A threonine in a surface loop of serine acetyltransferase, an enzyme of cysteine biosynthesis, offers a binder both a hydroxyl to hydrogen-bond with and a methyl group to pack against. The nanobody studied here is modelled over this threonine and the loops and strands around it.

The target sequence is MSHRGAVIINPKTVIGDNINIATGVTIGQTNRGEKQGCPVIGNRVWIGTNAVIVGKITIGDDVLIAPNSYVNVDIPSHSVVVGNPAKIMPRENATEGYINNIV

The starting nanobody is QVQLQESGGGLVQPGGSLRLSCAASGDTFGIFSVGWYRQAPGHQRELVAVKMSDGITYYTESVKGRFTISRDNARKMVYLQMNSLKPEDTAVYYCNAEARIRDGGGPRPESYWGQGTQVTVSS

Here is the predicted structure of the unmutated complex.
């Protein structure tokens, strides 16, 4: 991963295998409310440019998070996520073609 | 840690209805998502419906308006009400649950599956 611009990931974040994180992404904690805490992210997740993922949320496997998305809710596996606020669109093989054939 | 067992499948005529049930057992505390998938012979498994723990539901387009997912947390049950059934709905239906679990490597999501129940829509 070689990018211009910052990628900011809170060290308490848990991230699975086969993850692609584009430039400008923030993965951070929420300091108040019932979602206080940091994200847990599963396997085969593609995170687009400038996306923001915050709070005590769980993101499943095979999830594509489109550029500029703001994610502060749990995301089921096999989803495409777009926008601010995030819209979740279930999709089988959501990351196919985005997570290259890297073991 | 989570065991899922489906029931309620069977043979039904086009236009008919079935209600699938899924009993969850084991450590169900961390479940953040429940759902139903189906797989017809020669096809990939496909999502049918998902219900998030906050109550939000999602359906694949071909079942919208005909299928309803619901959950009874007290009984640890997940249901799929299937109305206006079509031959194209013929498949093995699988219950799915996703949970945030903790093990030696720290917290992570984990997916659990039932063994499936056959639904056949035929004259």
């Amino acid at each position: 991963m070689s990018h211009r611009g910052a990628v900011i990931i809170n060290p308490k974040t848990v991230i699975g295998d086969n993850i692609n994180i584009a430039t400008g992404v923030t993965i951070g904690q929420t300091n108040r409310g019932e979602k206080q805490g940091c994200p847990v992210i599963g396997n085969r997740v593609w995170i687009g440019t400038n996306a923001v993922i915050v709070g005590k949320i769980t993101i499943g496997d095979d999830v594509l998070i489109a550029p500029n998305s703001y994610v502060n809710v749990d995301i089921p596996s096999h989803s495409v996520v777009v926008g601010n606020p995030a819209k979740i669109m279930p999709r089988e093989n959501a990351t196919e073609g985005y997570i290259n054939n890297i073991v | 840690q989570v065991q899922l067992q489906e029931s309620g499948g069977g043979l039904v005529q086009p236009g008919g209805s079935l209600r699938l049930s899924c009993a969850a057992s084991g450590d169900t505390f961390g479940i953040f998502s429940v759902g139903w998938y189906r797989q017809a012979p020669g096809h990939q498994r496909e999502l049918v419906a998902v219900k998030m723990s906050d109550g939000i539901t999602y359906y694949t387009e071909s079942v919208k308006g005909r299928f309803t997912i619901s959950r009874d947390n007290a009984r640890k049950m997940v249901y799929l009400q299937m109305n206006s059934l079509k031959p194209e709905d013929t498949a093995v239906y699988y219950c799915n649950a996703e949970a945030r679990i903790r093990d030696g490597g720290g917290p992570r999501p984990e997916s659990y599956w039932g063994q499936g129940t056959q639904v056949t829509v035929s004259s």

Nothing here is measured in a laboratory: every structure and every outcome is a computed prediction. Residues are numbered sequentially along each chain, not by an antibody scheme.

In the starting model, the threonine, target Thr58, meets Phe32 from the binder's CDR1 loop and Arg100 and Pro109 from CDR3. Also in CDR3, Glu98 hydrogen-bonds to target Ser77, and Pro107 rests on target Val14 and Val40. The CDR2 residues Val50, Met52 and Tyr58 together cover target Asp74, Pro76, Ile88 and Pro90, while framework Leu47 reaches target Pro90 and Glu92. Each candidate is compared with the working design, the best so far, which is initially this nanobody.

For the Ser33→Asn + Ser53→Lys + Tyr58→Lys + Pro107→Gly candidate, predicted binding deteriorates sharply. Tyr58 and Pro107 both lay rings against nonpolar target surface, which a charged lysine and a glycine with no side chain would plausibly cover less well. The candidate has no reliable modelled pose, so its new contacts are unknown.

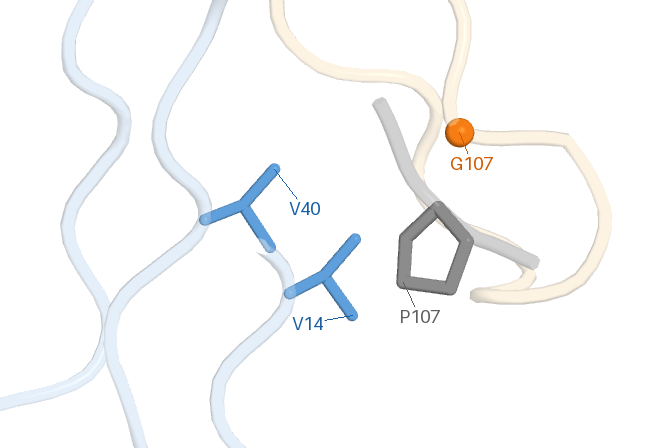
Pro107→Gly is overlaid on the working design's pose, with the old side chain in gray, the new residue in orange, and target Val14 and Val40 in blue. Each close-up shows one of several predicted models, with close polar atoms joined by dashes; the discussion ignores those that don't recur across predictions.

If you make Phe32→Leu + Tyr58→Leu + Arg100→Leu + Pro109→Leu, expected binding falls steeply. Arg100 hydrogen-bonds to target Thr58 and the backbone of target Ile57, which a leucine side chain cannot do. That is one possible cause, but the changes come together and no dependable complex emerges to help separate them.

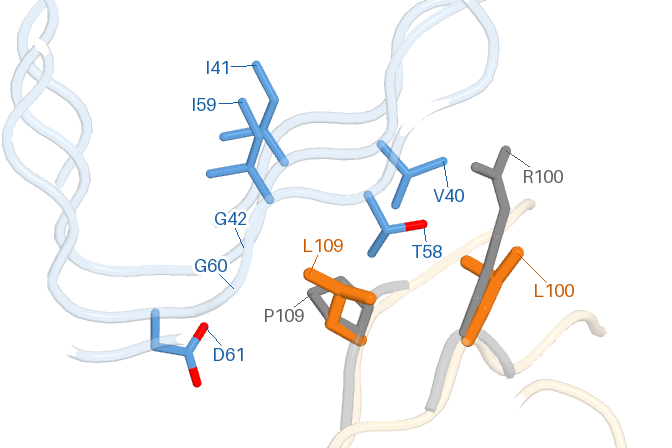
Pro109→Leu and Arg100→Leu are placed on the working design's pose near target Val40, Gly42 and Thr58.

The prediction for Met52→Phe + Glu98→Ser + Pro107→Phe + Pro109→Thr is a major setback. Serine may be too short to reproduce the hydrogen bonds from Glu98 to target Ser77, and replacing both prolines probably loosens CDR3. These are inferences from the old contacts, as the candidate's placement is uncertain.

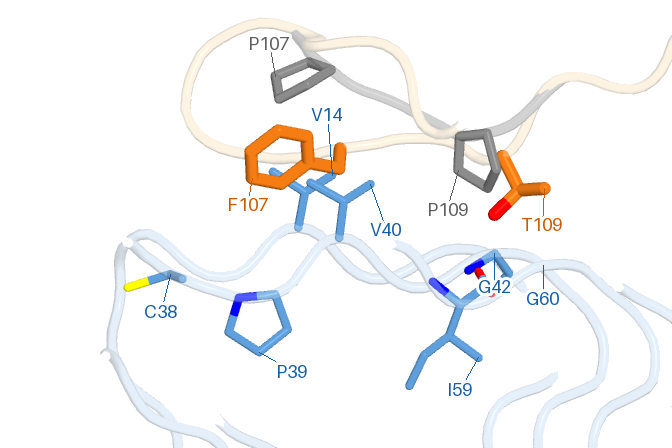
Pro109→Thr and Pro107→Phe are superimposed on the working design beside target Val14, Val40 and Gly42.

Against the working design, Gly30→Asn + Ser53→Arg + Arg102→Tyr + Pro107→Arg loses heavily on predicted affinity. Binder Gly30 and Arg102 have no lasting target contact, and Ser53 only grazes target Asp74. Suspicion therefore falls on swapping Pro107 for a charged side chain beside the target's valines, although there is no trustworthy pose to confirm it.

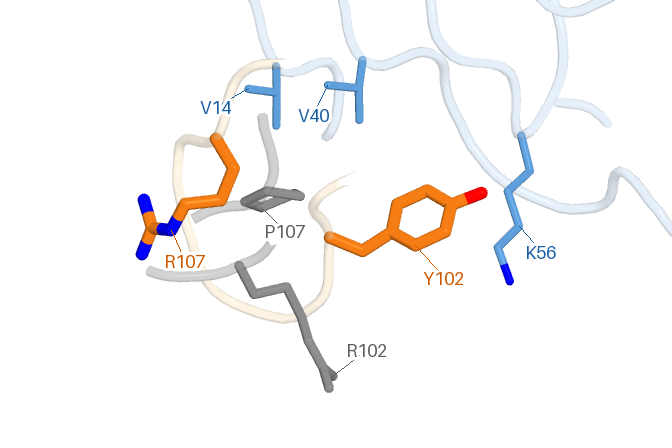
Pro107→Arg and Arg102→Tyr appear with target Val14, Val40 and Lys56.

With Phe32→Ala + Val50→Leu + Met52→Phe + Pro109→Tyr, binding is expected to weaken greatly. Alanine removes the ring that lies on target Thr58 and Asp74. Tyrosine may be too bulky where Pro109 fits against target Gly42 and Gly60, a surface made of backbone. How the new residues would settle is unresolved.

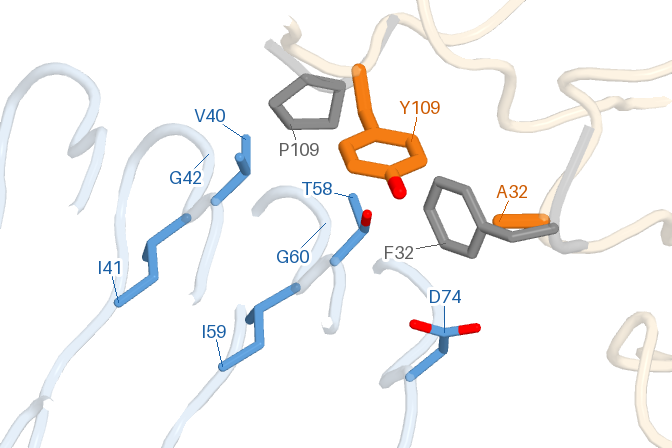
Pro109→Tyr and Phe32→Ala are overlaid on the working design near target Gly42, Thr58, Gly60 and Asp74.

Make Phe32→Ile + Met52→Lys + Tyr58→Met + Pro107→Ser, and computed binding drops a long way. Met52 lies against target Asp74 and Pro76, so a lysine might seem a natural partner for the aspartate. No convincing pose shows such a pair, however, and the accompanying changes all remove rings from the interface.

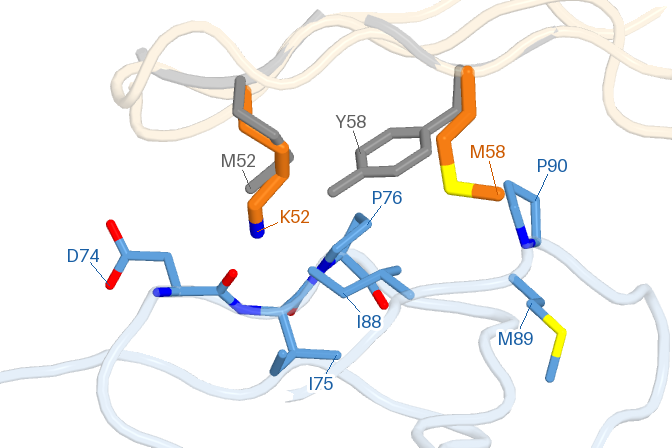
Tyr58→Met and Met52→Lys are set on the working design's pose beside target Asp74, Pro76, Ile88 and Pro90.

For Phe32→Ile + Ser33→Tyr + Glu98→Ile + Pro107→Ala, the computed verdict is a large setback. Isoleucine cannot replace the Glu98 carboxylate as a hydrogen-bond partner for target Ser77, and tyrosine may crowd the spot where Ser33 brushes target Pro76. The modelled complex is too uncertain to check either idea.

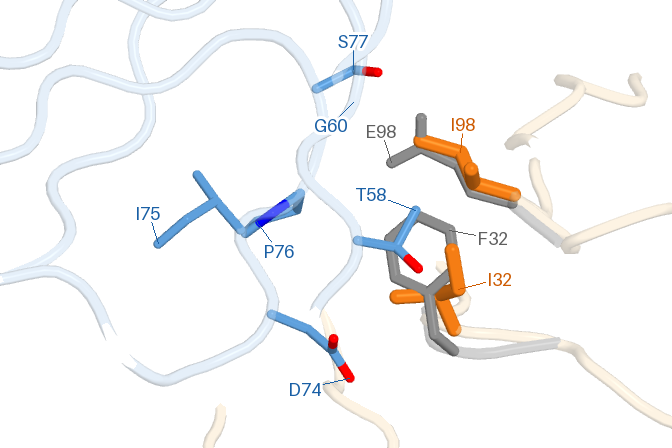
Phe32→Ile and Glu98→Ile are superimposed on the working design near target Thr58, Asp74, Pro76 and Ser77.

Compared with the working design, Phe32→Leu + Arg100→Asn + Arg108→Tyr + Pro109→Leu falls far behind on modelled affinity. Asparagine can donate hydrogen bonds but probably lacks the reach of Arg100 toward target Ile57 and Thr58. The packing rings of Phe32 and Pro109 also go, whereas Arg108 has only a glancing contact with target Val40 to lose. No clear binding arrangement emerges.

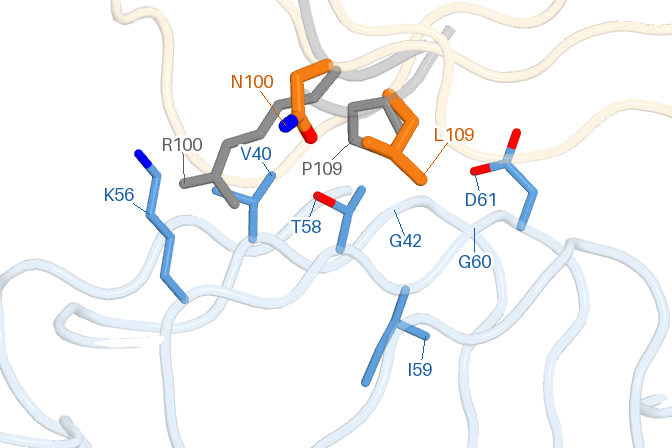
Pro109→Leu and Arg100→Asn are placed on the working design's pose by target Val40, Lys56, Thr58 and Gly60.

For the Ser33→Ala + Ser53→Arg + Gly106→Val + Glu110→Ala candidate, predicted binding improves. Where Gly106 makes no stable contact, Val106 packs against target Val14, extending the nonpolar patch beside binder Pro107. Ala33 still only brushes target Pro76, and neither Arg53 nor Ala110 engages the target steadily.

Elsewhere, Phe32 gains target Ile75 and Pro76, and framework Arg45 hydrogen-bonds to target His78, while Pro109 slips off target Thr58 and Gly60. The valine pairing is an appealing explanation, but it is not tested alone. All four changes enter the working design.

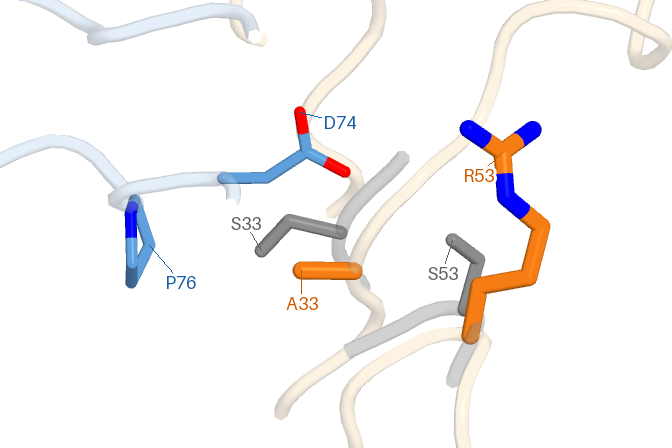
Ser33→Ala and Ser53→Arg are shown with target Asp74 and Pro76.

If you introduce Phe32→His + Pro107→Arg + Pro109→Arg + Ser111→His, predicted binding plunges. The prolines cover target Val14, Val40, Ile41 and Gly42, an uncharged surface that probably suits compact rings better than long, positive arginines. Histidine also puts a more polar ring in place of Phe32. The new contacts cannot be assigned reliably.

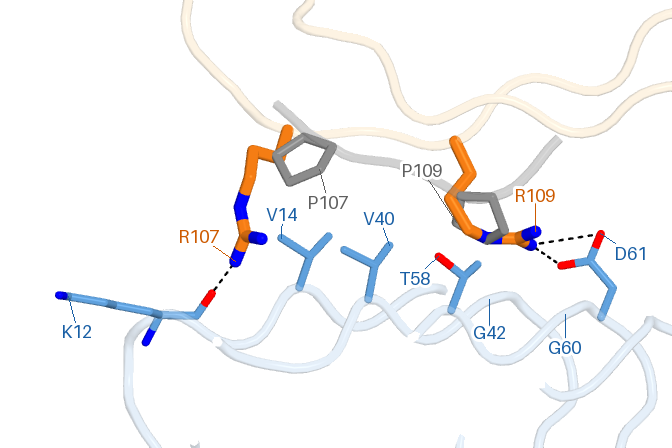
Pro109→Arg and Pro107→Arg are drawn among target Lys12, Val14, Val40 and Asp61.

The prediction for Val50→Trp + Ile56→Asn + Thr57→Glu + Asp103→Leu is an improvement. In the working design, Val50 no longer holds a steady contact, whereas Trp50 spreads across target Pro76, Ile88 and Pro90. A broad indole ring suits such a patch, since proline rings pack well on aromatic faces. Binder Tyr58 gives up target Ile88, and Pro109 regains target Thr58.

Binder positions 56, 57 and 103 make no persistent contact before or after, so tryptophan is the likeliest contributor, though indirect effects of the others remain possible. All four changes are carried forward.

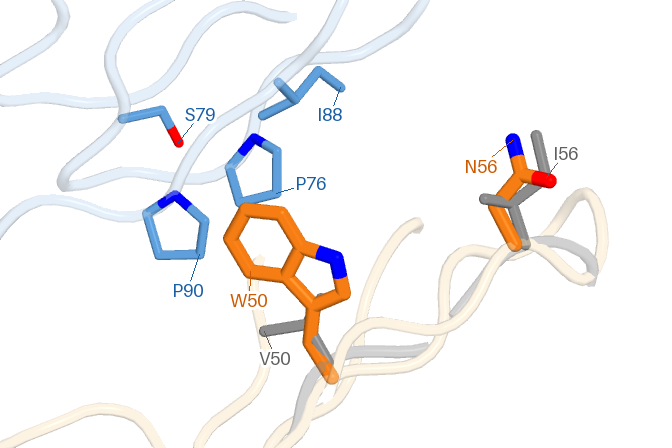
Val50→Trp and Ile56→Asn appear with target Pro76, Ser79, Ile88 and Pro90.

Against this updated working design, Phe32→Leu + Tyr58→Val + Ala99→Val + Pro107→Ala loses badly on computed affinity. Phe32 now spans target Thr58, Asp74, Ile75 and Pro76, and shrinking it along with Tyr58 and Pro107 probably thins the packing across the site. Valine also adds bulk where Ala99 skims target Thr58. The candidate finds no well-defined pose.

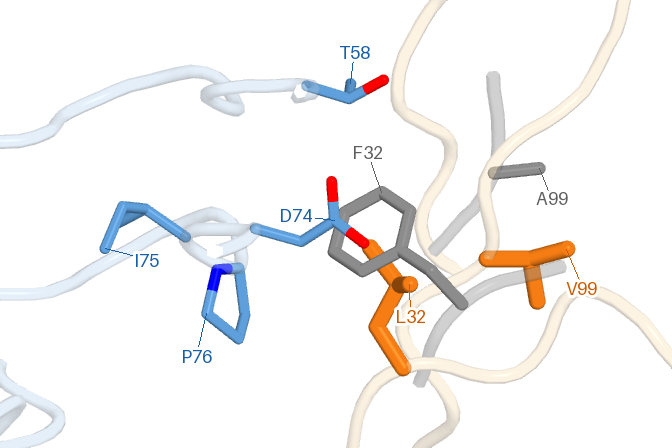
Phe32→Leu and Ala99→Val are shown beside target Thr58, Asp74, Ile75 and Pro76.

With Tyr58→Phe + Glu98→Tyr + Arg100→Ile + Pro109→Asn, modelled binding deteriorates severely. Phenylalanine keeps a ring available for target Pro90, but the other changes remove the charged groups that hydrogen-bond to target Ser77, Ile57 and Thr58, along with a broadly packed proline. Without a credible pose, those losses are only a likely explanation.

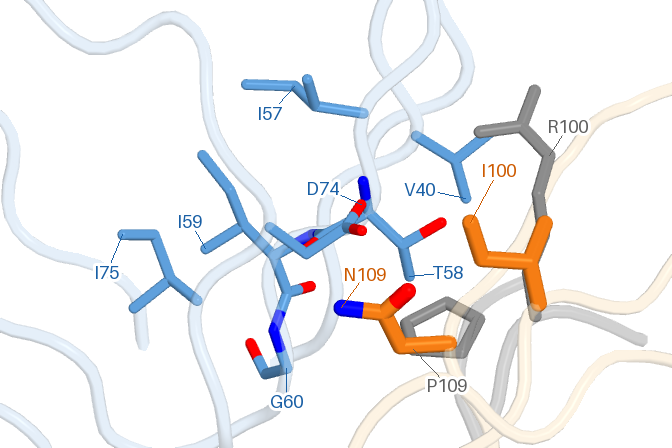
Pro109→Asn and Arg100→Ile are overlaid on the working design near target Val40, Ile57, Thr58 and Gly60.

Make Phe32→Trp + Glu98→Asp + Val106→Leu + Ser111→Lys, and expected binding goes down sharply. Here the new contacts can be read. Trp32 touches the same target residues as Phe32, and Lys111 adds packing against target Ser77 and His78. The shorter Asp98 still hydrogen-bonds to target Ser77, but loses the bond to its backbone and the packing on it and Pro76.

Leu106 lets go of target Val14, Arg100 stops packing against target Lys56 and Thr58, and Pro109 leaves target Val40. Even chemically conservative changes, it seems, can upset a fit that depends on side-chain length.

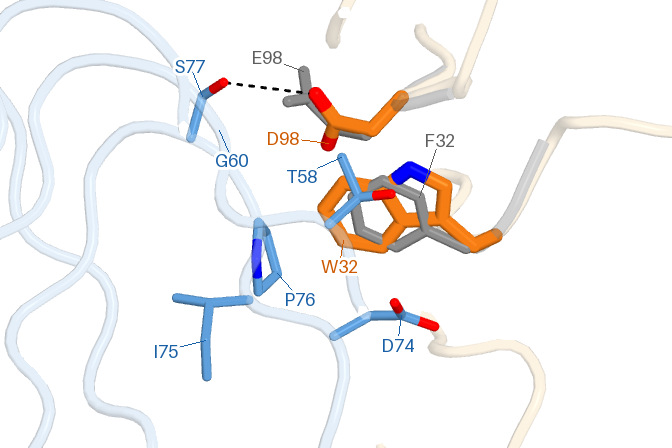
Phe32→Trp and Glu98→Asp are drawn with target Thr58, Asp74, Pro76 and Ser77.

For Glu98→Ser + Arg100→Tyr + Val106→Trp + Arg108→Tyr, the computed result is a severe setback. The hydrogen bonds of Glu98 and Arg100 around target Ser77 and Thr58 are probably disrupted, and tryptophan may be oversized where Val106 meets target Val14. No dependable pose shows what the added rings do.

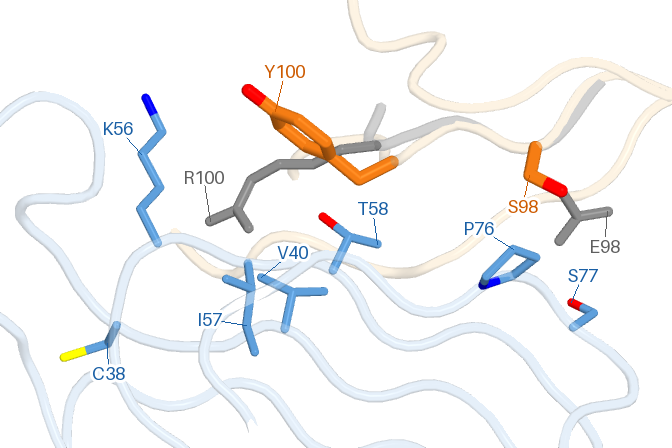
Arg100→Tyr and Glu98→Ser are set on the working design's pose by target Val40, Ile57, Thr58 and Ser77.

Next to the working design, Phe32→Arg + Trp50→Gly + Tyr58→Phe + Glu98→Asp is far weaker in predicted affinity. Glycine strips away the indole covering target Pro76, Ile88 and Pro90, while the changes to Phe32 and Glu98 disturb other partners of that same Pro76. The patch is presumably left poorly covered, though the candidate cannot be placed with confidence.

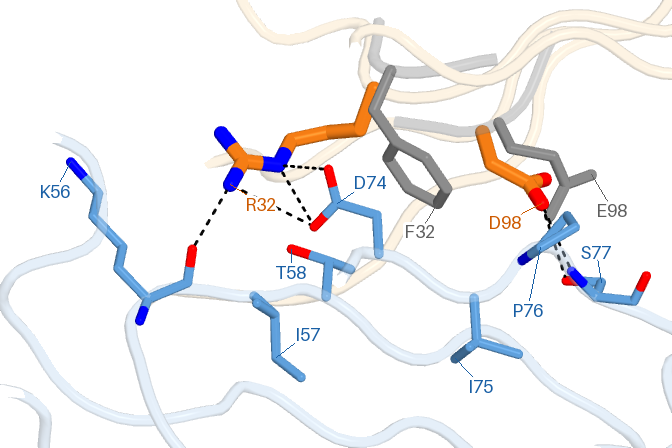
Phe32→Arg and Glu98→Asp appear beside target Lys56, Thr58, Asp74 and Ser77.

For the Phe32→Arg + Met52→Val + Val106→Pro + Ser111→Glu candidate, binding is predicted to deteriorate greatly. Arg32 forms a salt bridge with target Asp74 and hydrogen-bonds to target Thr58 and the Lys56 backbone. Glu111 hydrogen-bonds to target His78, and Pro106 keeps the contact with target Val14.

However, binder position 32 loses target Ile75 and Pro76, Val52 does not reach target Asp74, and Arg100 and Pro109 both shed some packing. New polar bonds must repay the cost of displacing water, and here they apparently fail to offset the lost packing.

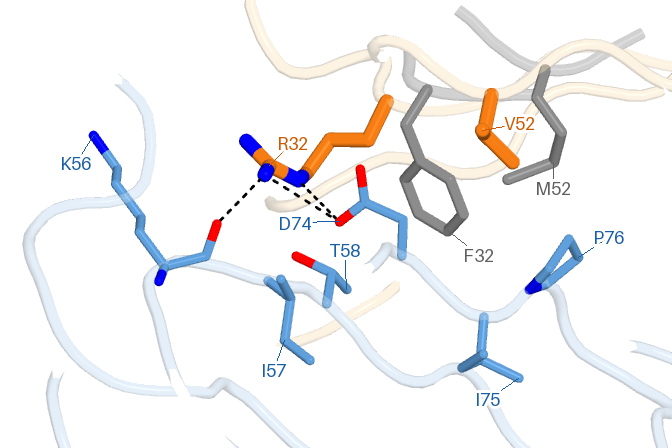
Phe32→Arg and Met52→Val are shown with target Lys56, Thr58, Asp74 and Pro76.

The best design overall combines Ser33→Ala + Ser53→Arg + Gly106→Val + Glu110→Ala with Val50→Trp + Ile56→Asn + Thr57→Glu + Asp103→Leu. It is predicted to bind far better than the starting nanobody, and its interface is modelled with moderate confidence.

Its sequence is QVQLQESGGGLVQPGGSLRLSCAASGDTFGIFAVGWYRQAPGHQRELVAWKMRDGNEYYTESVKGRFTISRDNARKMVYLQMNSLKPEDTAVYYCNAEARIRLGGVPRPASYWGQGTQVTVSS

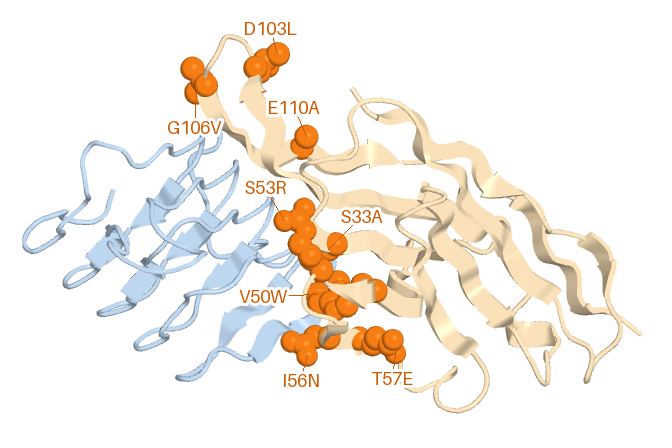
The whole final complex shows the target in pale blue and the binder in pale orange, with side chains that differ from the start as orange spheres.

Against this target, the predictions favor close nonpolar packing around well-placed hydrogen bonds. On one side, they favor phenylalanine at binder position 32, over target Thr58 and Asp74 to Pro76, and a large aromatic at position 50, where tryptophan bridges target Pro76, Ile88 and Pro90. Binder Leu47, Met52 and Tyr58 complete that cover, and Arg45 forms a salt bridge with target Glu92 in the final model. On the other side, they favor compact residues in CDR3: Val106 on target Val14, Pro107 on target Val14 and Val40, and Pro109 against target Val40 to Gly42 and Thr58 to Gly60. The hydrogen bonds appear to need the full length of Glu98, reaching target Ser77, and of Arg100, reaching target Ile57 and Thr58.

The predictions disfavor replacing several established contacts at once, whether that means shortening the polar side chains, removing the CDR3 prolines or trading rings for charges. Every losing candidate alters at least one of binder Phe32, Glu98, Arg100, Pro107 and Pro109, although no change is tested alone. The favored route is to keep that core and add nonpolar contact from positions that are not yet steadily engaged.